Interviewer: How does a nanobody grip a surface where greasy and aromatic side chains lie among charged ones? That is the problem at this site on a PPC domain-containing protein from unclassified Elusimicrobiota.

The target sequence is: MRFKKDDSRYFLKLERGEDVLEALLRFAGETGVVSGSLTGIGAVADPVIGYYDLARKAYLRHELRGEYEVVSLTGSLSESEGRPMPHLHVVLSGPDGAARAGHLFSARVSLTLEAAFQSYPWPLVRKPDPDTGLKLLDLP

The starting nanobody is: QVQLVESGGGLVQPRGSLRLSCAASGFTFGYYNMSWYRQAPGKEREMVSTIDRFYPDTNYSDSVKGRFTISRDNAKNTVYLHMNSLKPEDTAVYYCNARRSRGGPWGQGTQVTVSS

Computed backbone of the complex, before any changes:
């Protein structure tokens, strides 16, 4: 993973073979950013995405095989229990042109992935929410 | 330095219950997906359960669904396996494993024996 900085903004290039979440965590560690938002495009292999079933308080998990266009990657970097926590959603397109979308658990960069990242100087904190079973942003 | 130490194994009767613990040290526990595997004599090591590092996403092998529950306590750097309705088929050495994106450290294992 490589990046260029312009004030609070960064442009990232993730390289073939890197895991998307791991690359973002490494970026946070190298730059010291504590929070932000990102958007990106690229290509990934063997992505794992999900849909949160609120009634069951559990994810419906989808392990996709092969290579996909990342038509959209959007998300945030926040913290939970003092640790960085990526929260990413994707829209993926396969060889048939059909879209698959959801919460991103993992994906390996298959060609490249490029992303714009906007940082903030303050942390975004997540706390457990009993009603949903998720860690939600705790904004004042 | 990096250690995973399993405990809570033992001899139990059929339909009994056990709670396994795996204490982690030497790495940042909250960044790791945690898993339980087991290996019966003469068989290959098989996945039992996994728990995600960030999200409430748990997975179970078909043989343990509805009977076993994985949980984690990041403040104690510990992952648990609550085993209910135990069967003789559950007799194995149980291992915990930590993983970020690829394979990672393993524990030494704890023996679970369900009497027939």
């Amino acid at each position: 993973m490589r990046f260029k900085k312009d004030d609070s903004r960064y442009f990232l290039k993730l390289e073939r073979g890197e895991d998307v979440l791991e690359a973002l965590l490494r970026f946070a560690g190298e730059t010291g950013v504590v929070s932000g938002s990102l958007t990106g495009i690229g290509a990934v292999a063997d992505p794992v995405i999900g849909y949160y079933d609120l009634a069951r308080k559990a994810y419906l998990r989808h392990e996709l095989r092969g290579e996909y266009e990342v038509v959209s990657l959007t998300g945030s970097l926040s913290e939970s229990e003092g640790r960085p926590m990526p929260h990413l959603h994707v829209v993926l397109s396969g060889p048939d042109g059909a879209a698959r979308a959801g919460h991103l658990f993992s994906a390996r960069v298959s060609l490249t992935l490029e992303a714009a990242f906007q940082s903030y100087p303050w942390p975004l904190v997540r706390k457990p929410d009993p009603d949903t079973g998720l860690k939600l942003l705790d904004l004042p | 330095q990096v250690q995973l130490v399993e405990s809570g194994g033992g001899l139990v009767q059929p339909r009994g219950s056990l709670r396994l613990s795996c204490a982690a040290s030497g790495f940042t526990f909250g960044y790791y997906n945690m898993s339980w595997y087991r290996q019966a004599p003469g068989k290959e090591r098989e996945m039992v359960s996994t728990i995600d590092r960030f999200y409430p996403d748990t997975n179970y092998s078909d043989s343990v669904k509805g009977r076993f529950t994985i949980s984690r306590d990041n403040a104690k750097n510990t992952v648990y396996l609550h085993m209910n309705s135990l069967k003789p088929e559950d007799t194995a050495v149980y291992y915990c494993n930590a993983r970020r994106s690829r394979g990672g450290p393993w524990g030494q294992g704890t023996q679970v024996t369900v009497s027939s």

Designer: It has to bury the greasy parts without stranding the charges. The structures and outcomes here are all computational, so each effect on binding is predicted rather than measured in an experiment. Numbering runs sequentially along each chain, without an antibody scheme.

Interviewer: The first round tries F29->N in the binder's CDR1. What happens?

Designer: It scores far below the starting design. F29 has no steady contact with the target, yet the variant cannot be placed with confidence. A phenylalanine here often packs into the nanobody itself, so a small polar residue may leave the loop unsupported.

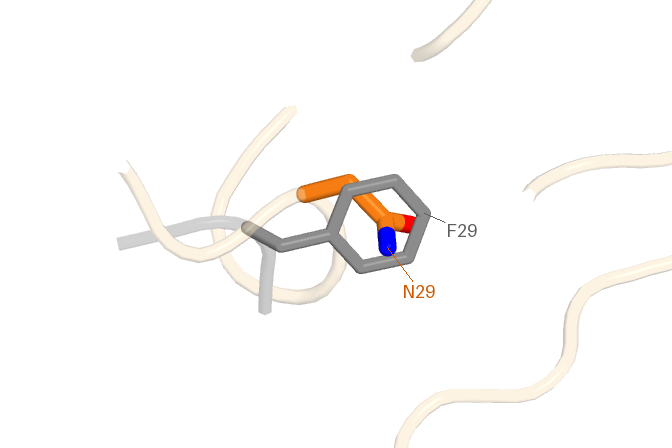
F29->N, laid onto the earlier pose with no target residue near enough to draw; close-ups show old side chains in gray, new ones in orange and target residues in blue. These views use one predicted model apiece and draw its polar contacts as dashes; some don't hold up in repeat predictions, and the text doesn't count them.

Interviewer: And N33->Q, also in CDR1?

Designer: Predicted affinity falls sharply. The binder's N33 makes no consistent target contact, and the glutamine version has no reliable pose. The contacts don't explain why one extra methylene costs so much.

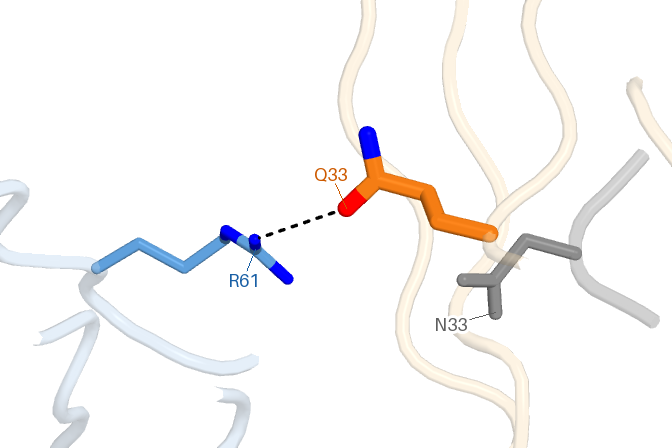
N33->Q, with the target's R61.

Interviewer: What does Y55->R do in CDR2?

Designer: It badly underperforms in silico. The tyrosine lies against the target's Y59, M85, H87, H103 and F105 and hydrogen bonds to the backbone of its P86. Arginine yields no trustworthy pose; presumably a flexible, charged chain is a poor substitute for a ring in that pocket.

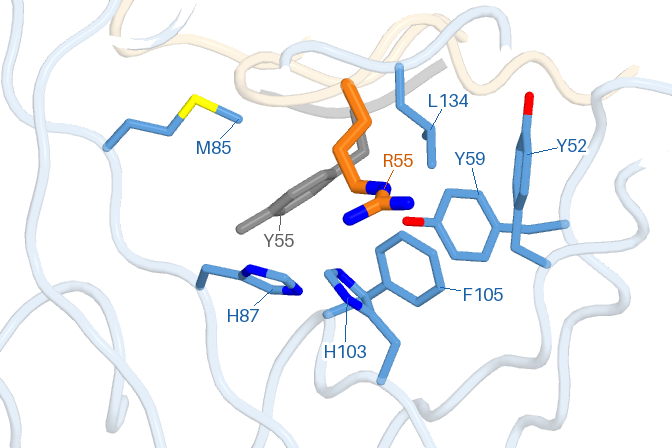
Y55->R, laid onto the earlier pose, with the target's Y52, Y59, M85, H87, H103, F105 and L134.

Interviewer: How does D52->W fare in the same loop?

Designer: The replacement is predicted to diminish binding greatly. The binder's aspartate rests against the target's F105, and with tryptophan the model finds no convincing arrangement. There may be too little room for it.

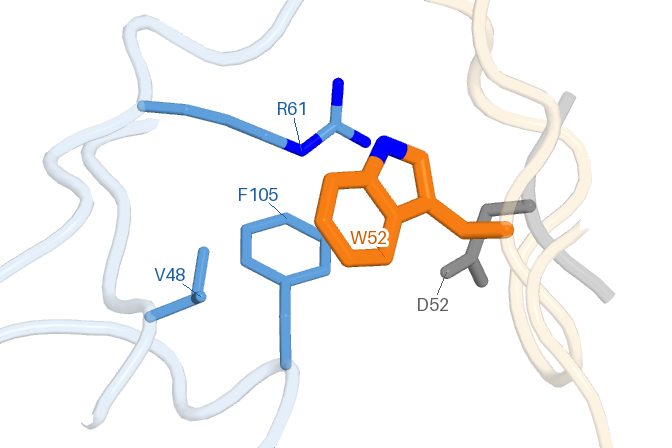
D52->W, with the target's V48, R61 and F105.

Interviewer: What about Y55->N?

Designer: That scores far below the start, with no dependable pose. Asparagine can hydrogen bond, but it probably cannot fill the space the tyrosine occupies among the target's rings and M85.

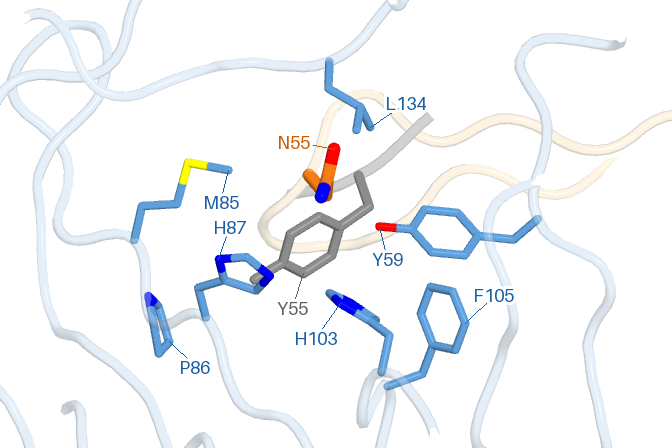
Y55->N, with the target's Y59, M85, P86, H87, H103, F105 and L134.

Interviewer: Where does R53->L, in CDR2, land?

Designer: Far beneath the starting design in predicted affinity. The binder's R53 forms a salt bridge with E22 on a target helix. Leucine cannot pair with that charge, which may be why its pose is uncertain.

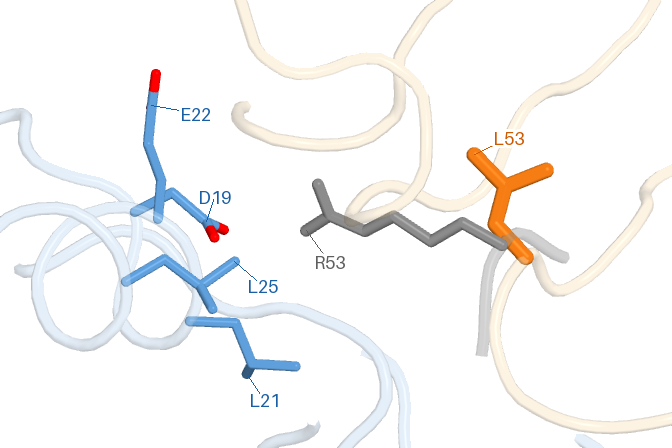
R53->L, with the target's D19, L21, E22 and L25.

Interviewer: And D57->V, further along CDR2?

Designer: It underperforms in silico, though less severely than the earlier replacements. The aspartate touches the target's Y59 and F105 and forms a salt bridge with its R61. Valine gives no firm pose, suggesting that a greasy side chain does not make up for the lost charge. The starting design remains the current lead.

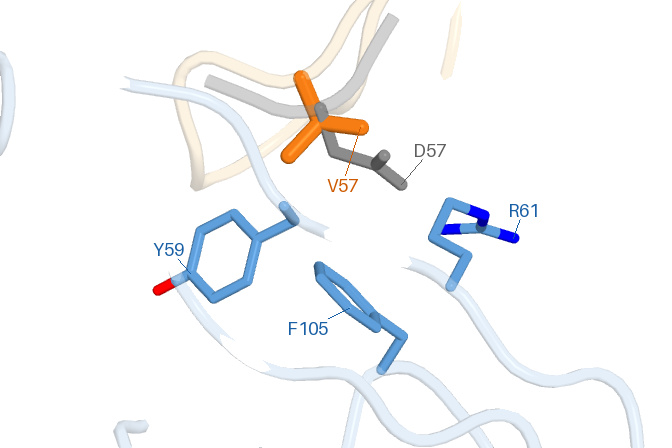
D57->V, with the target's Y59, R61 and F105.

Interviewer: What comes of T58->F next door?

Designer: Predicted affinity rises, and this becomes the current lead. The threonine has no steady partner, whereas phenylalanine packs against the target's A58. The binder's D57 now also leans on the target's R61, while its P56 meets the target's Y52 and makes a backbone-to-backbone hydrogen bond with the target's Y59. The ring seems to help seat this stretch of loop against the target's strand.

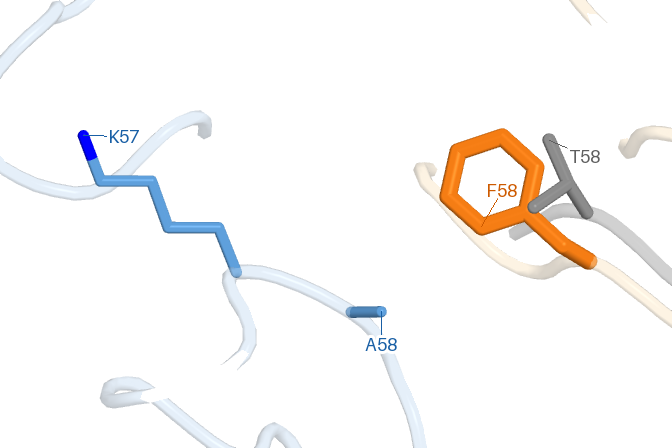
T58->F, with the target's K57 and A58.

Interviewer: With F58 in place, what does Y32->N do in CDR1?

Designer: It scores far below the current lead. The binder's Y32 has no lasting contact with the target, but without it the pose becomes uncertain. It may support the loops from within, though the contacts cannot show that.

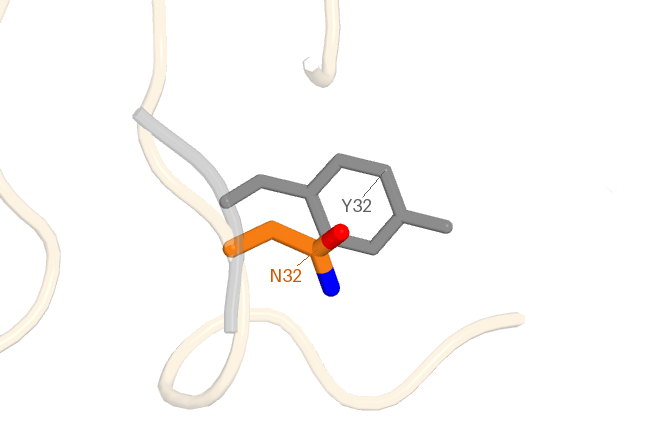
Y32->N, with no target residue near enough to draw.

Interviewer: How about R53->I?

Designer: A steep fall in predicted affinity, and no credible pose. Like leucine, isoleucine gives up the salt bridge to the target's E22. Both results suggest that hydrophobic bulk cannot stand in for the positive charge.

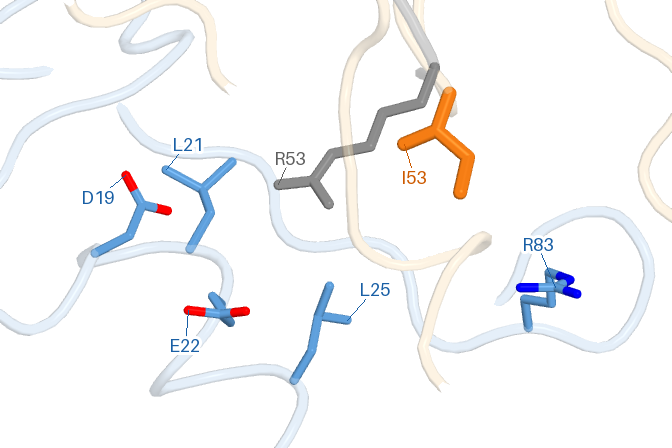
R53->I, with the target's D19, L21, E22, L25 and R83.

Interviewer: What is the outcome of Y55->W?

Designer: It is predicted to boost binding and is carried forward. Tryptophan keeps the packing with the target's Y59, M85, H87, H103 and F105, reaches its L134, and hydrogen bonds to its H103 instead of the P86 backbone. Elsewhere, the binder's N59 gains a hydrogen bond to the target's E63, while the binder's F54 loses touch with the target's L21. Taken with arginine and asparagine, this suggests a pocket that rewards a broad aromatic surface.

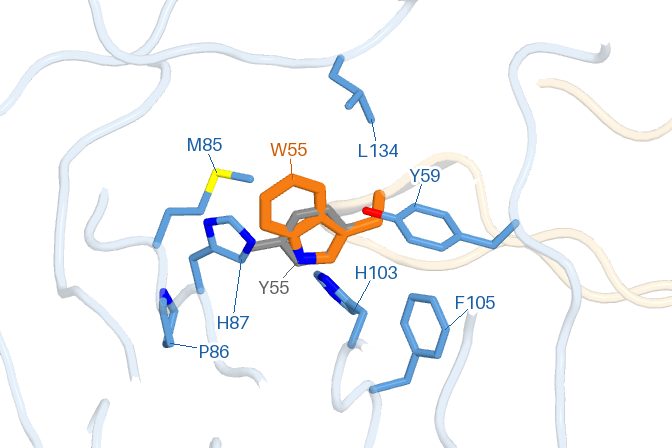
Y55->W, with the target's Y59, M85, P86, H87, H103, F105 and L134.

Interviewer: And Y31->M, back in CDR1?

Designer: It outperforms the current lead in silico and takes its place. The tyrosine sits against the target's R83 and P84; methionine keeps R83, gives up P84 and reaches L25 on the target's helix. A flexible nonpolar chain may fit that leucine better than a rigid ring does.

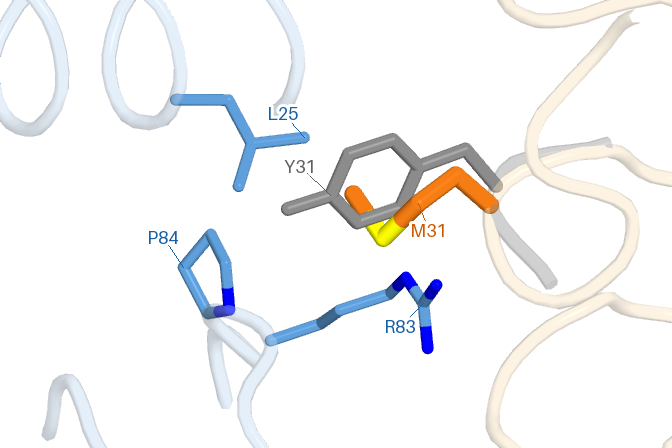
Y31->M, with the target's L25, R83 and P84.

Interviewer: What does T28->I do in that loop?

Designer: Predicted affinity is essentially unchanged, so the current lead keeps its threonine. Either side chain rests on the target's R83, and the extra hydrophobicity finds no new partner.

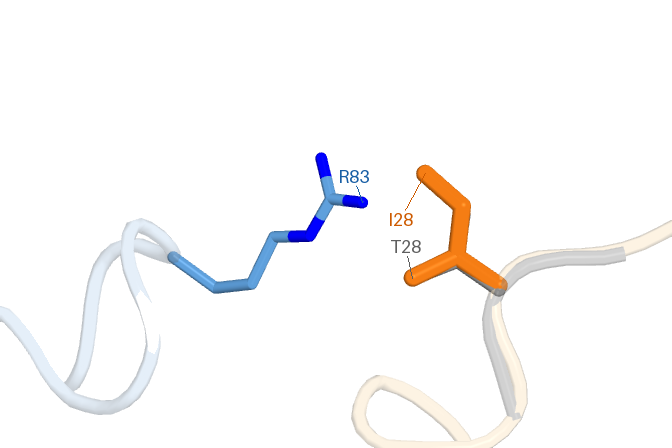
T28->I, with the target's R83.

Interviewer: How does F29->N fare on the current lead, which now carries M31, W55 and F58?

Designer: It scores far below that design. Unlike phenylalanine, the asparagine engages the target, with a backbone hydrogen bond to R83 and packing on P84, but the pose shifts. The binder's T28 and M31 lose the target's R83, and M31 also loses the target's L25. The binder's F54 picks up the target's S80, while the binder's R53 presses against the target's R83, bringing like charges together. The new contacts apparently cannot repay that disruption.

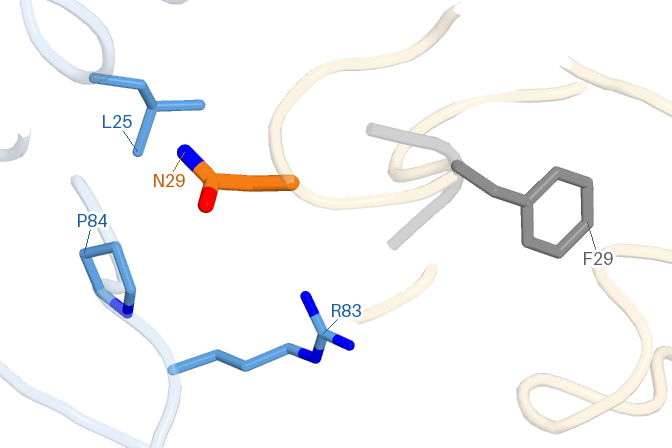
F29->N, with the old binder laid onto the new pose and the target's L25, R83 and P84.

Interviewer: What about D52->E in CDR2?

Designer: Predicted affinity drops heavily. In the current lead the aspartate only grazes the target's F105; glutamate packs against it and forms a salt bridge with the target's R61. But the binder moves. Its F54 gains the target's L21 and L25, and its W55 hydrogen bonds to the target's Y59, while its T28 and M31 lose their hold on the target. Together with D52->W, this suggests that position 52 tolerates extra size poorly.

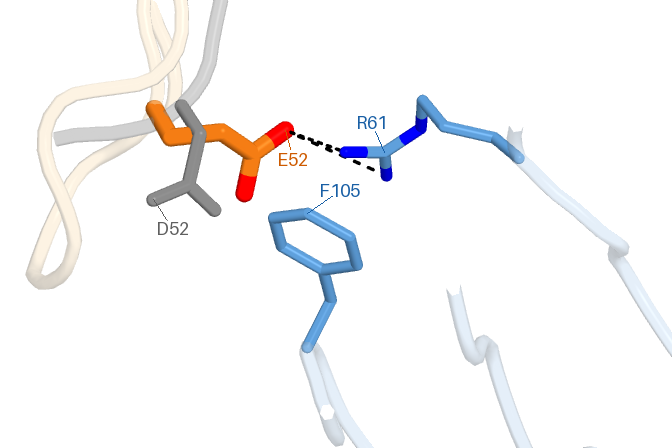
D52->E, with the target's R61 and F105.

Interviewer: And N33->Q on this background?

Designer: It falls far short of the current lead in silico. Glutamine hydrogen bonds to the target's R61, which asparagine does not, and the pose shifts. The binder's R53 trades its salt bridge with the target's E22 for one with D19, and the binder's T28 and M31 leave the target's R83. New contacts from M31 to the target's E22 and from F54 to the target's L21 seem not to compensate. The longer side chain may push the binder out of register.

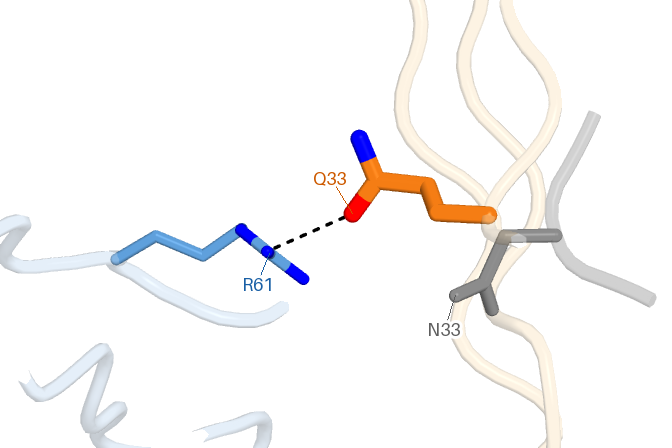
N33->Q, with the target's R61.

Interviewer: Which design comes out best overall?

Designer: The one carrying Y31->M + Y55->W + T58->F. It scores far above the start, and its interface is modelled with confidence.

Its sequence is: QVQLVESGGGLVQPRGSLRLSCAASGFTFGMYNMSWYRQAPGKEREMVSTIDRFWPDFNYSDSVKGRFTISRDNAKNTVYLHMNSLKPEDTAVYYCNARRSRGGPWGQGTQVTVSS

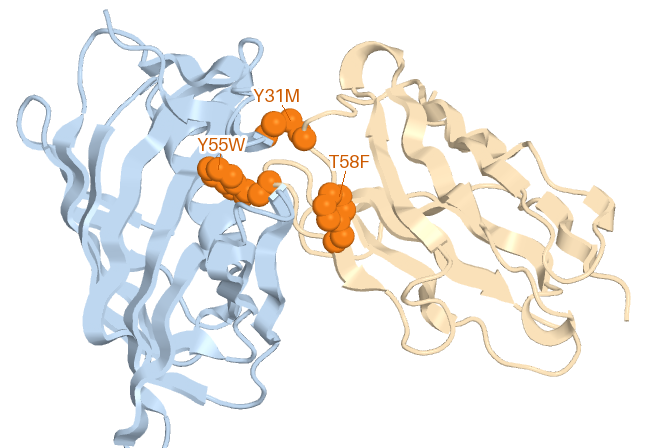
The whole final complex, with the target in pale blue, the binder in pale orange and the side chains that differ from the start as orange spheres.

Interviewer: So what does this target want from a binder?

Designer: The predictions favor an interface centred on CDR2. Binder position 55 wants a large aromatic, with tryptophan the best tried, in the pocket lined by the target's Y59, M85, H87, H103, F105 and L134. Around it, the binder's F54 covers the target's M85 and P86, its P56 sits against the target's Y59, and a ring at 58 covers the target's A58. In CDR1, a flexible nonpolar residue at 31 spans the target's L25 and R83, while 28 accepts threonine or isoleucine.

They also favor matched charges: the binder's R53 facing the target's E22, and its D57 facing the target's R61. In CDR3, the binder's R100 also pairs with the target's E22 and its S101 touches the target's D19 and E22, though neither position is varied here.

The models argue against hydrophobic replacements at binder positions 53 and 57, arginine or asparagine at 55, and larger side chains at 33 and 52. They also favor keeping the binder's F29 and Y32, although neither steadily touches the target. A new hydrogen bond or salt bridge can come with lower predicted affinity when the binder shifts and gives up contacts it already has.